# Reviewing a nanobody interface with a DUF1659 protein

The site on this DUF1659 domain-containing protein from Bacillaceae posed a mixed chemical problem. A largely hydrophobic helix face lay beside strands and loops bearing aromatic, amide and charged side chains, so a binder had to cover greasy surface while accommodating its polar neighbours.

Target sequence: MANQVLLDSQLRLMYEAGVDEKGETIFKSKNYNNVKITSTADELLQVAQAIASLQTQTLATVERNNSNQLLA

Starting nanobody (VHH): DVQLVESGGGLVQPGGSLRLSCVASGFTVSKHLVGWVRQAPGKGLEWVSEIFGSDVTFYADSVKGRFAISRDNAKNTLYLQMNRLKPEDTAVYYCARGEGLDGRFEYAGQGTQVTVSS

Predicted structure:
């Protein structure tokens, strides 16, 4: 049976940052690397919401990107 | 009135360690995303590390595994433990809060100089 070990996480916040001349939404991202790997989804969402409260732009999505090692 | 006061910088040899402190007033550090940025001579600001909530921490790739951010909520103080220091870590280190999308911070202290040199 294979095991999975979380090596690293990145928290990514996507903000709506205006509208271009064609009327399409401009997005900007902010990445936070080397997240403490024991962090829960609830904790990371709270972090994202706290960060977003400091911005005038609307927070569109919150992602967690993981790197995992597969072991036998 | 928000204030951040850094201390603990100095001259250290490569491979050495320092612990930076940041005493905050005017807000509760445990309720905000707070952290450290640095500026090397003639360079722009480089984000180093931040901490939020129940000790959710983040690090730049350049310091991962060498630096550890922490805080003491009873003292309203933020720390940065810096180990295995390298000459490229030479910079003024700022404690900061209120990060914007442009990488600027709403609040920062005066900074503390860290020099890593033989």
């Amino acid at each position: 049976m294979a095991n999975q070990v979380l090596l690293d996480s990145q928290l990514r916040l996507m903000y709506e940052a205006g509208v271009d001349e064609k009327g399409e939404t401009i997005f900007k991202s902010k990445n936070y690397n080397n997240v403490k790997i024991t962090s829960t989804a609830d904790e990371l969402l709270q972090v994202a919401q706290a960060i977003a409260s400091l911005q005038t732009q609307t927070l569109a999505t919150v992602e967690r990107n993981n790197s995992n090692q597969l072991l036998a | 009135d928000v204030q951040l006061v850094e201390s603990g910088g100095g001259l250290v040899q490569p491979g050495g360690s320092l612990r930076l402190s940041c005493v905050a007033s005017g807000f509760t550090v445990s309720k905000h995303l707070v952290g450290w940025v640095r500026q090397a001579p003639g360079k722009g600001l480089e984000w180093v590390s931040e901490i939020f909530g129940s000790d959710v921490t983040f690090y730049a790739d350049s310091v991962k595994g060498r630096f550890a951010i922490s805080r003491d909520n009873a003292k309203n103080t933020l720390y940065l433990q810096m180990n295995r220091l390298k000459p490229e870590d030479t910079a003024v280190y700022y404690c900061a809060r209120g990060e914007g999308l442009d990488g600027r911070f709403e609040y920062a202290g005066q900074g503390t100089q860290v020099t890593v040199s033989s």

Numbering is sequential along each chain and follows no antibody scheme. All structures and binding effects here were predicted by computer, and none was measured. Each mutant was compared with the incumbent, the best design up to that point.

## 1. L101H

Binder L101, which lay against target Y15, Q55 and Q57 and made a backbone hydrogen bond to Q55, was replaced with histidine. The modelled interaction got weaker. Histidine instead met target Y32 and the N31 backbone, and binder E99 lost its backbone bond to Q55. A new salt bridge from binder D102 to target K30 apparently did not compensate.

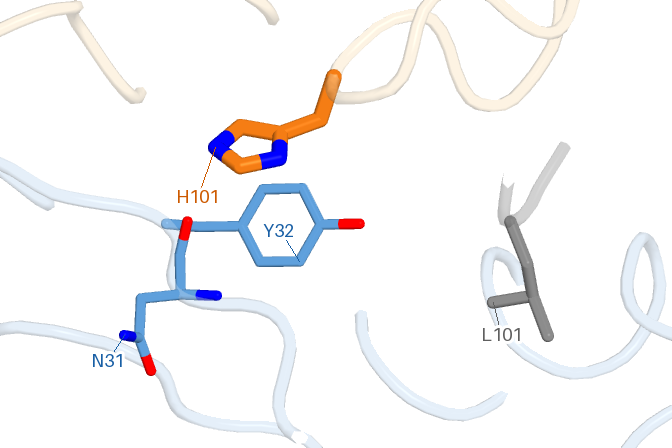
L101H near target N31 and Y32, with the old binder laid onto the new pose, the old side chain gray, the new one orange and target residues blue. Each close-up shows one of several predicted models, with close polar atoms joined by dashes; only those that persist from model to model count as bonds in the text.

## 2. F52T

Threonine replaced F52 in the binder's CDR2 loop, whose ring rested on V47 and A50 of the target helix. The predicted interaction became far weaker, and no reliable pose emerged. Threonine was probably too short to cover this hydrophobic patch.

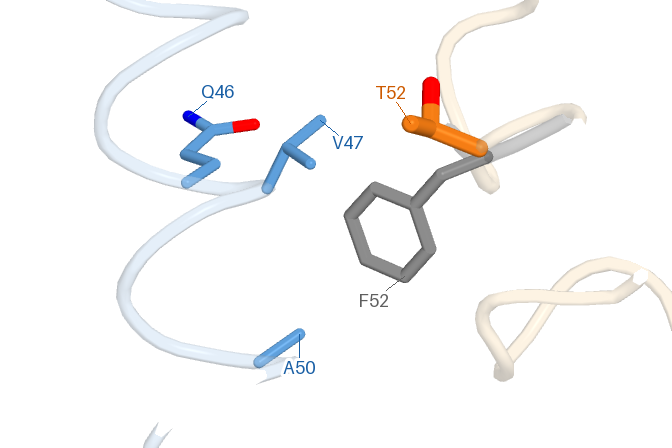
F52T laid onto the earlier pose, beside target Q46, V47 and A50.

## 3. G100T

Binder G100, which only grazed target K30 and Q55, became threonine. Modelled strength was essentially unchanged, and the starting design stayed. Threonine brushed the same two residues, suggesting that there was room for a side chain but little for this one to grip.

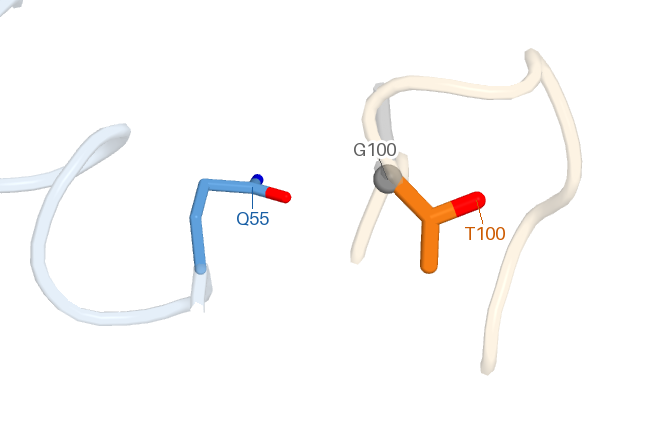
G100T beside target Q55.

## 4. L33Y

In CDR1, tyrosine replaced L33, which sat against target I51. This weakened the modelled interaction greatly. The mutant could not be placed with confidence, though the larger, hydroxyl-bearing ring may have fitted poorly against the helix.

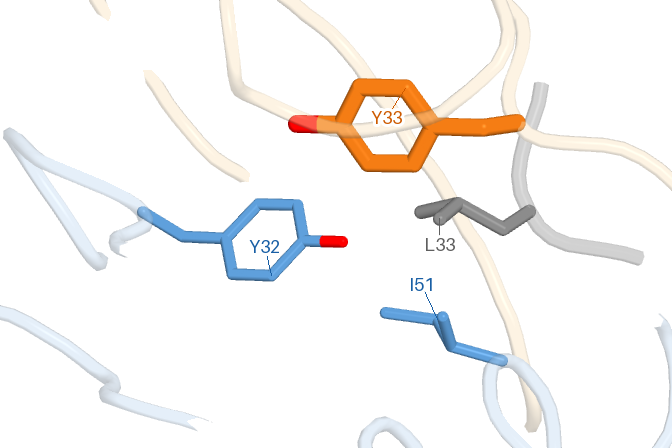
L33Y with target Y32 and I51.

## 5. L101Q

Glutamine took the place of binder L101 beside target Y15, Q55 and Q57. The result was a weaker predicted interaction. Like histidine, glutamine moved to target Y32, and both backbone bonds to Q55 disappeared. Binder D102 again paired with target K30, but binder R104 brought a like charge close to that lysine. Polar replacements seemed unable to hold the loop where leucine had.

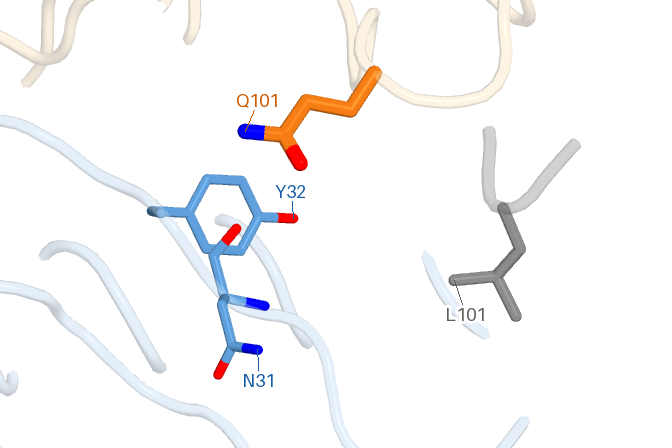
L101Q near target N31 and Y32, with the old binder laid onto the new pose.

## 6. F52Y and F58M

Two binder phenylalanines changed together: F52, on target V47 and A50, became tyrosine, and F58, on target L11, Y32, V35 and V47, became methionine. The modelled interaction got stronger, and this mutant became the incumbent.

Y52 kept the helix contacts and added target Q46. M58 touched only target Y32 and V35, while binder W47 also reached Y32. Binder K64 lost its salt bridge to target D8, and L101 its contact with target Q57. Wider helix coverage or methionine's flexibility may have helped, but neither replacement was tested alone.

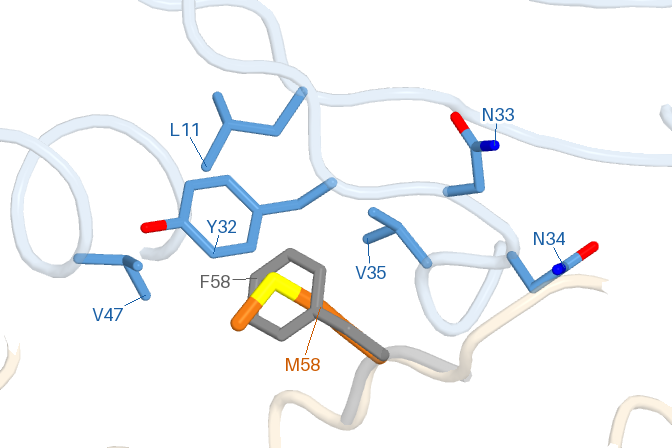
F58M among target L11, Y32, V35 and V47.

## 7. S54D and V56D

Aspartates replaced binder S54, hydrogen-bonded to target E43, and V56, nestled against target S39, E43 and V47. Predicted binding fell sharply, leaving no dependable pose. Two negative charges beside E43 probably caused repulsion, compounded by the loss of valine's hydrophobic surface.

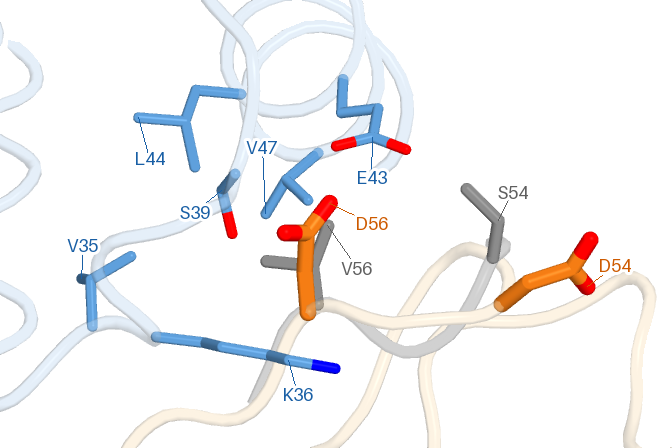
S54D and V56D laid onto the earlier pose, near target S39, E43 and V47.

## 8. T57S and G100S

Serine replaced both binder T57, whose backbone paired with that of target K36, and G100, which skimmed target K30, I51 and Q55. The modelled interaction held about level, and neither replacement was kept. The K36 bond survived, as a main-chain contact can when a side chain is trimmed. S100 gained a backbone hydrogen bond to target K30, while binder S54 lost its bond to target E43.

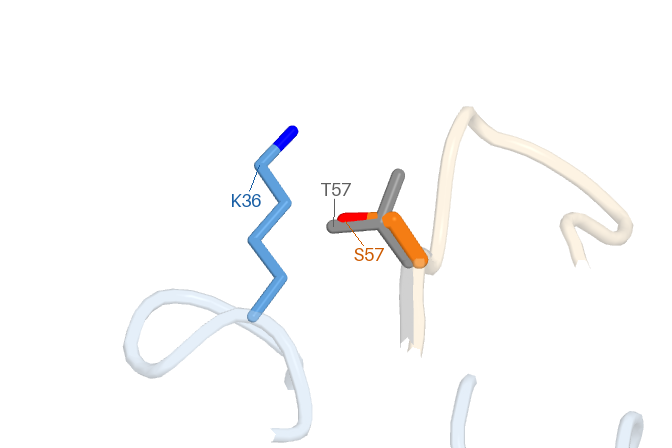
T57S beside target K36.

## 9. Y52R

Binder Y52, covering target Q46, V47 and A50, was changed to arginine. A much weaker modelled interaction followed, without a trustworthy pose. Together with the threonine result, this suggested that the patch favored an aromatic ring over either a small polar group or a long charged one.

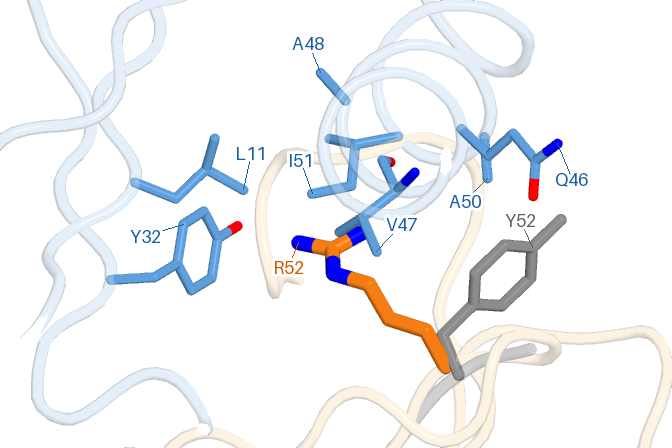
Y52R laid onto the earlier pose, by target Q46, V47, A50 and I51.

## 10. M58F and L101I

Binder M58, on target Y32 and V35, reverted to phenylalanine, while L101, then touching target Y15, I51 and Q55, became isoleucine. The pair weakened the predicted interaction. F58 regained target L11 and V47, and I101 met target Y15 and K28 with a backbone bond to Q55. Broader contact at position 58 thus did not ensure improvement, although the two effects could not be separated.

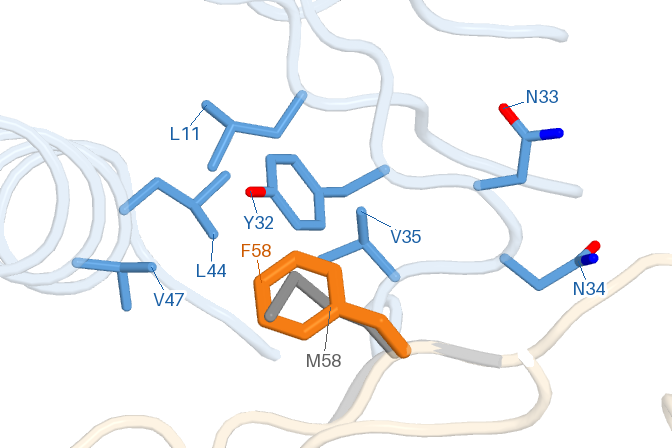
M58F among target L11, Y32, V35 and V47.

## 11. G100F

Phenylalanine replaced binder G100, still in only glancing contact with target K30, I51 and Q55. The modelled interaction strengthened, and F100 joined Y52 and M58 in the incumbent. The ring settled on target L54 and binder L101 regained target Q57, although the bond from binder S54 to target E43 was lost. A large nonpolar side chain probably reached helix surface that threonine and serine could not.

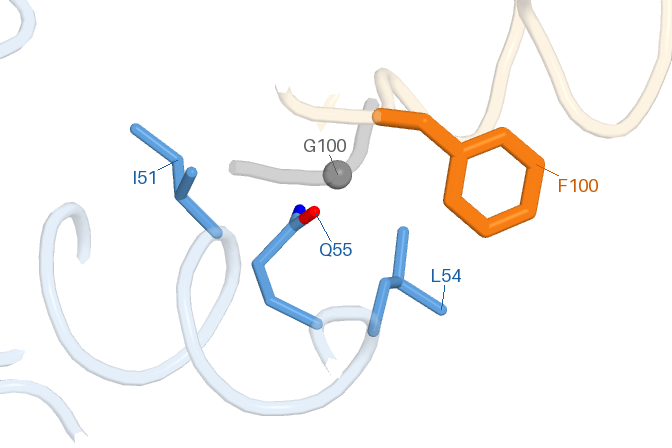
G100F with target I51, L54 and Q55.

## 12. L33Y and M58N

This mutant put tyrosine at binder L33, next to target I51, and asparagine at M58, which in the incumbent touched target Y32, V35 and V47. Its predicted interaction was far weaker and its placement uncertain. L33Y had already been damaging alone, and a polar amide among hydrophobic residues may have added to the cost.

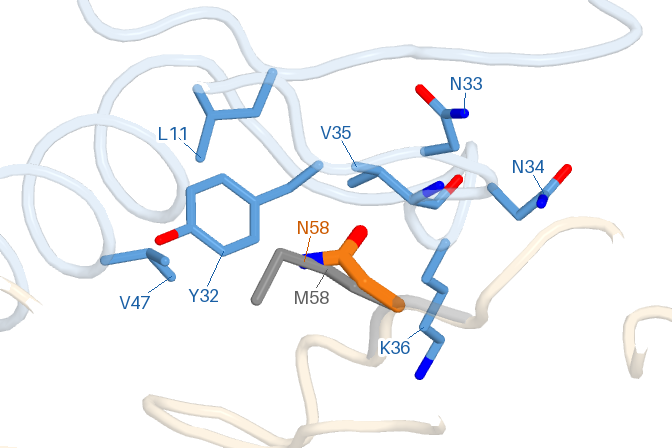
M58N laid onto the earlier pose, near target Y32, V35 and V47.

## 13. T57W and M58S

Binder T57, backbone-paired with target K36, became tryptophan, and M58, against target Y32, V35 and V47, became serine. The modelled interaction lost much of its strength. W57 paired with the target N33 backbone instead and leaned on N34, while S58 met Y32 and the N31 backbone. Binder W47, Y52 and V56 lost contact with target Y32, Q46 and S39, respectively. CDR2 appeared to have slipped out of register.

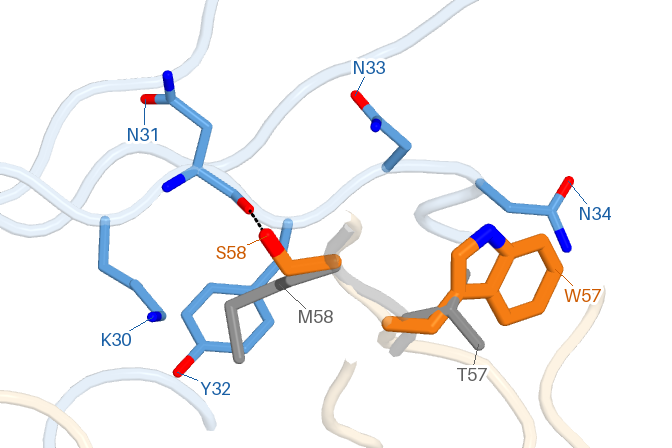
T57W and M58S near target N31, Y32, N33 and N34, with the old binder laid onto the new pose.

## 14. L33Y and Y59S

Tyrosine replaced binder L33 at target I51, and serine replaced Y59, which made backbone hydrogen bonds with target N33 and N34. Predicted binding was much weaker. Yet all these contacts persisted, and binder D61 added one with target N33, so the contacts did not explain the drop. Its earlier solo result made L33Y a plausible cause.

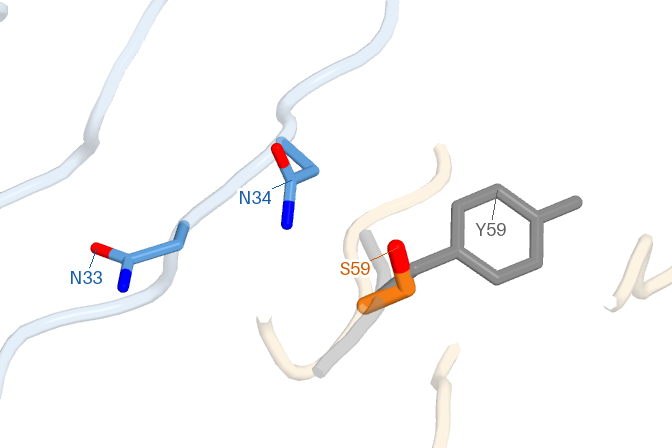
Y59S beside target N33 and N34.

## 15. L101I

Isoleucine alone replaced binder L101, which touched target Y15, Q55 and Q57. The modelled interaction came out weaker. I101 kept only its packing against Q55, and both backbone bonds to that residue vanished, although binder E99 gained contact with target I51 and L54. Since these side chains are isomers, shape probably mattered as well as hydrophobicity.

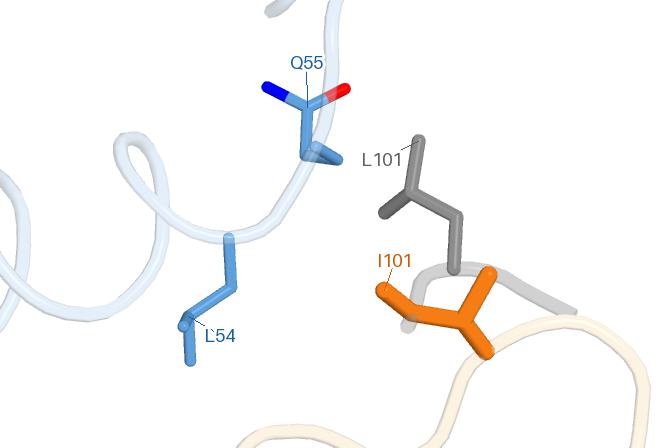
L101I near target L54 and Q55, with the old binder laid onto the new pose.

## 16. E99Y

Binder E99 formed a salt bridge with target K30, hydrogen-bonded to and lay against Y32, and made a backbone bond to Q55. Replacing it with tyrosine weakened the predicted interaction. The ring scarcely reached target L54 and Q55, and losing glutamate's polar network likely outweighed the restored bond from binder S54 to target E43.

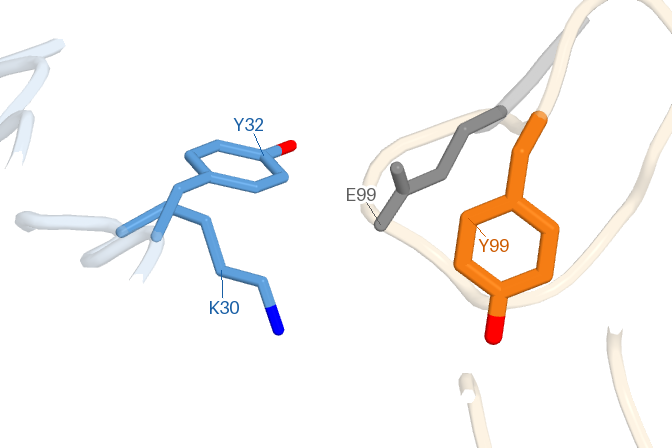
E99Y with target K30 and Y32.

## 17. Y52K and V56Y

Lysine replaced binder Y52, on target Q46, V47 and A50, and tyrosine replaced V56, on target S39, E43 and V47. The modelled interaction got far weaker, with no credible pose. Loss of the ring at position 52 fitted the earlier pattern, though crowding at 56 could also have contributed.

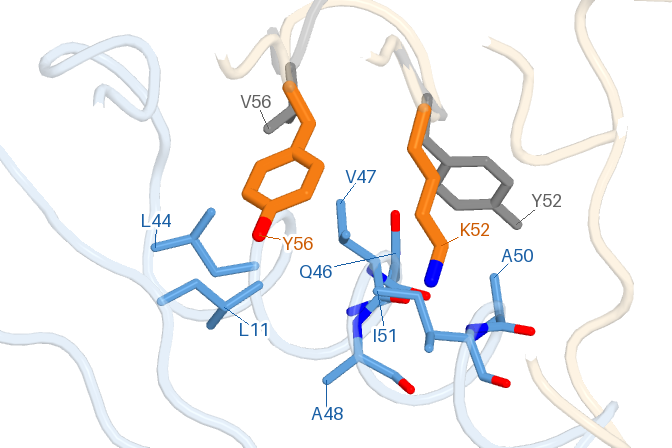
Y52K and V56Y laid onto the earlier pose, near target Q46, V47 and A50.

## What this target wants from a binder

The best design was mutant 11, carrying F52Y, F58M and G100F. Its interface was confidently modelled, and its predicted interaction was far stronger than the starting design's.

Final sequence: DVQLVESGGGLVQPGGSLRLSCVASGFTVSKHLVGWVRQAPGKGLEWVSEIYGSDVTMYADSVKGRFAISRDNAKNTLYLQMNRLKPEDTAVYYCARGEFLDGRFEYAGQGTQVTVSS

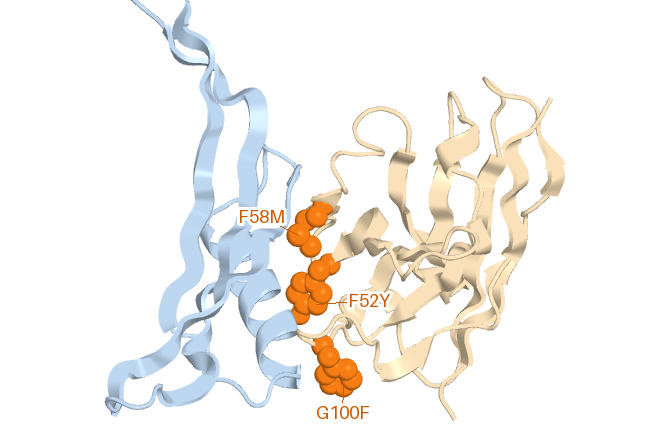
The final complex, with the target pale blue, the binder pale orange and side chains differing from the start as orange spheres.

Along the target helix, the predictions favored nonpolar cover: binder L33 on I51, an aromatic residue at 52 on V47 and A50, and F100 on L54. Binder V56 and M58 extended that cover around target V47, although V56 was never changed alone and methionine's advantage appeared only together with Y52.

Around this core, the favored designs paired the backbones of binder T57 and Y59 with target K36 and N33. They also kept binder E99 against target K30 and Y32, and L101 against target Y15 and Q55.

The predictions argued against tyrosine at binder position 33, small polar or positive residues at 52, paired aspartates near target E43, and T57W combined with M58S. They also disfavored trading glutamate for tyrosine at 99, and every replacement tried for leucine at 101, even isoleucine.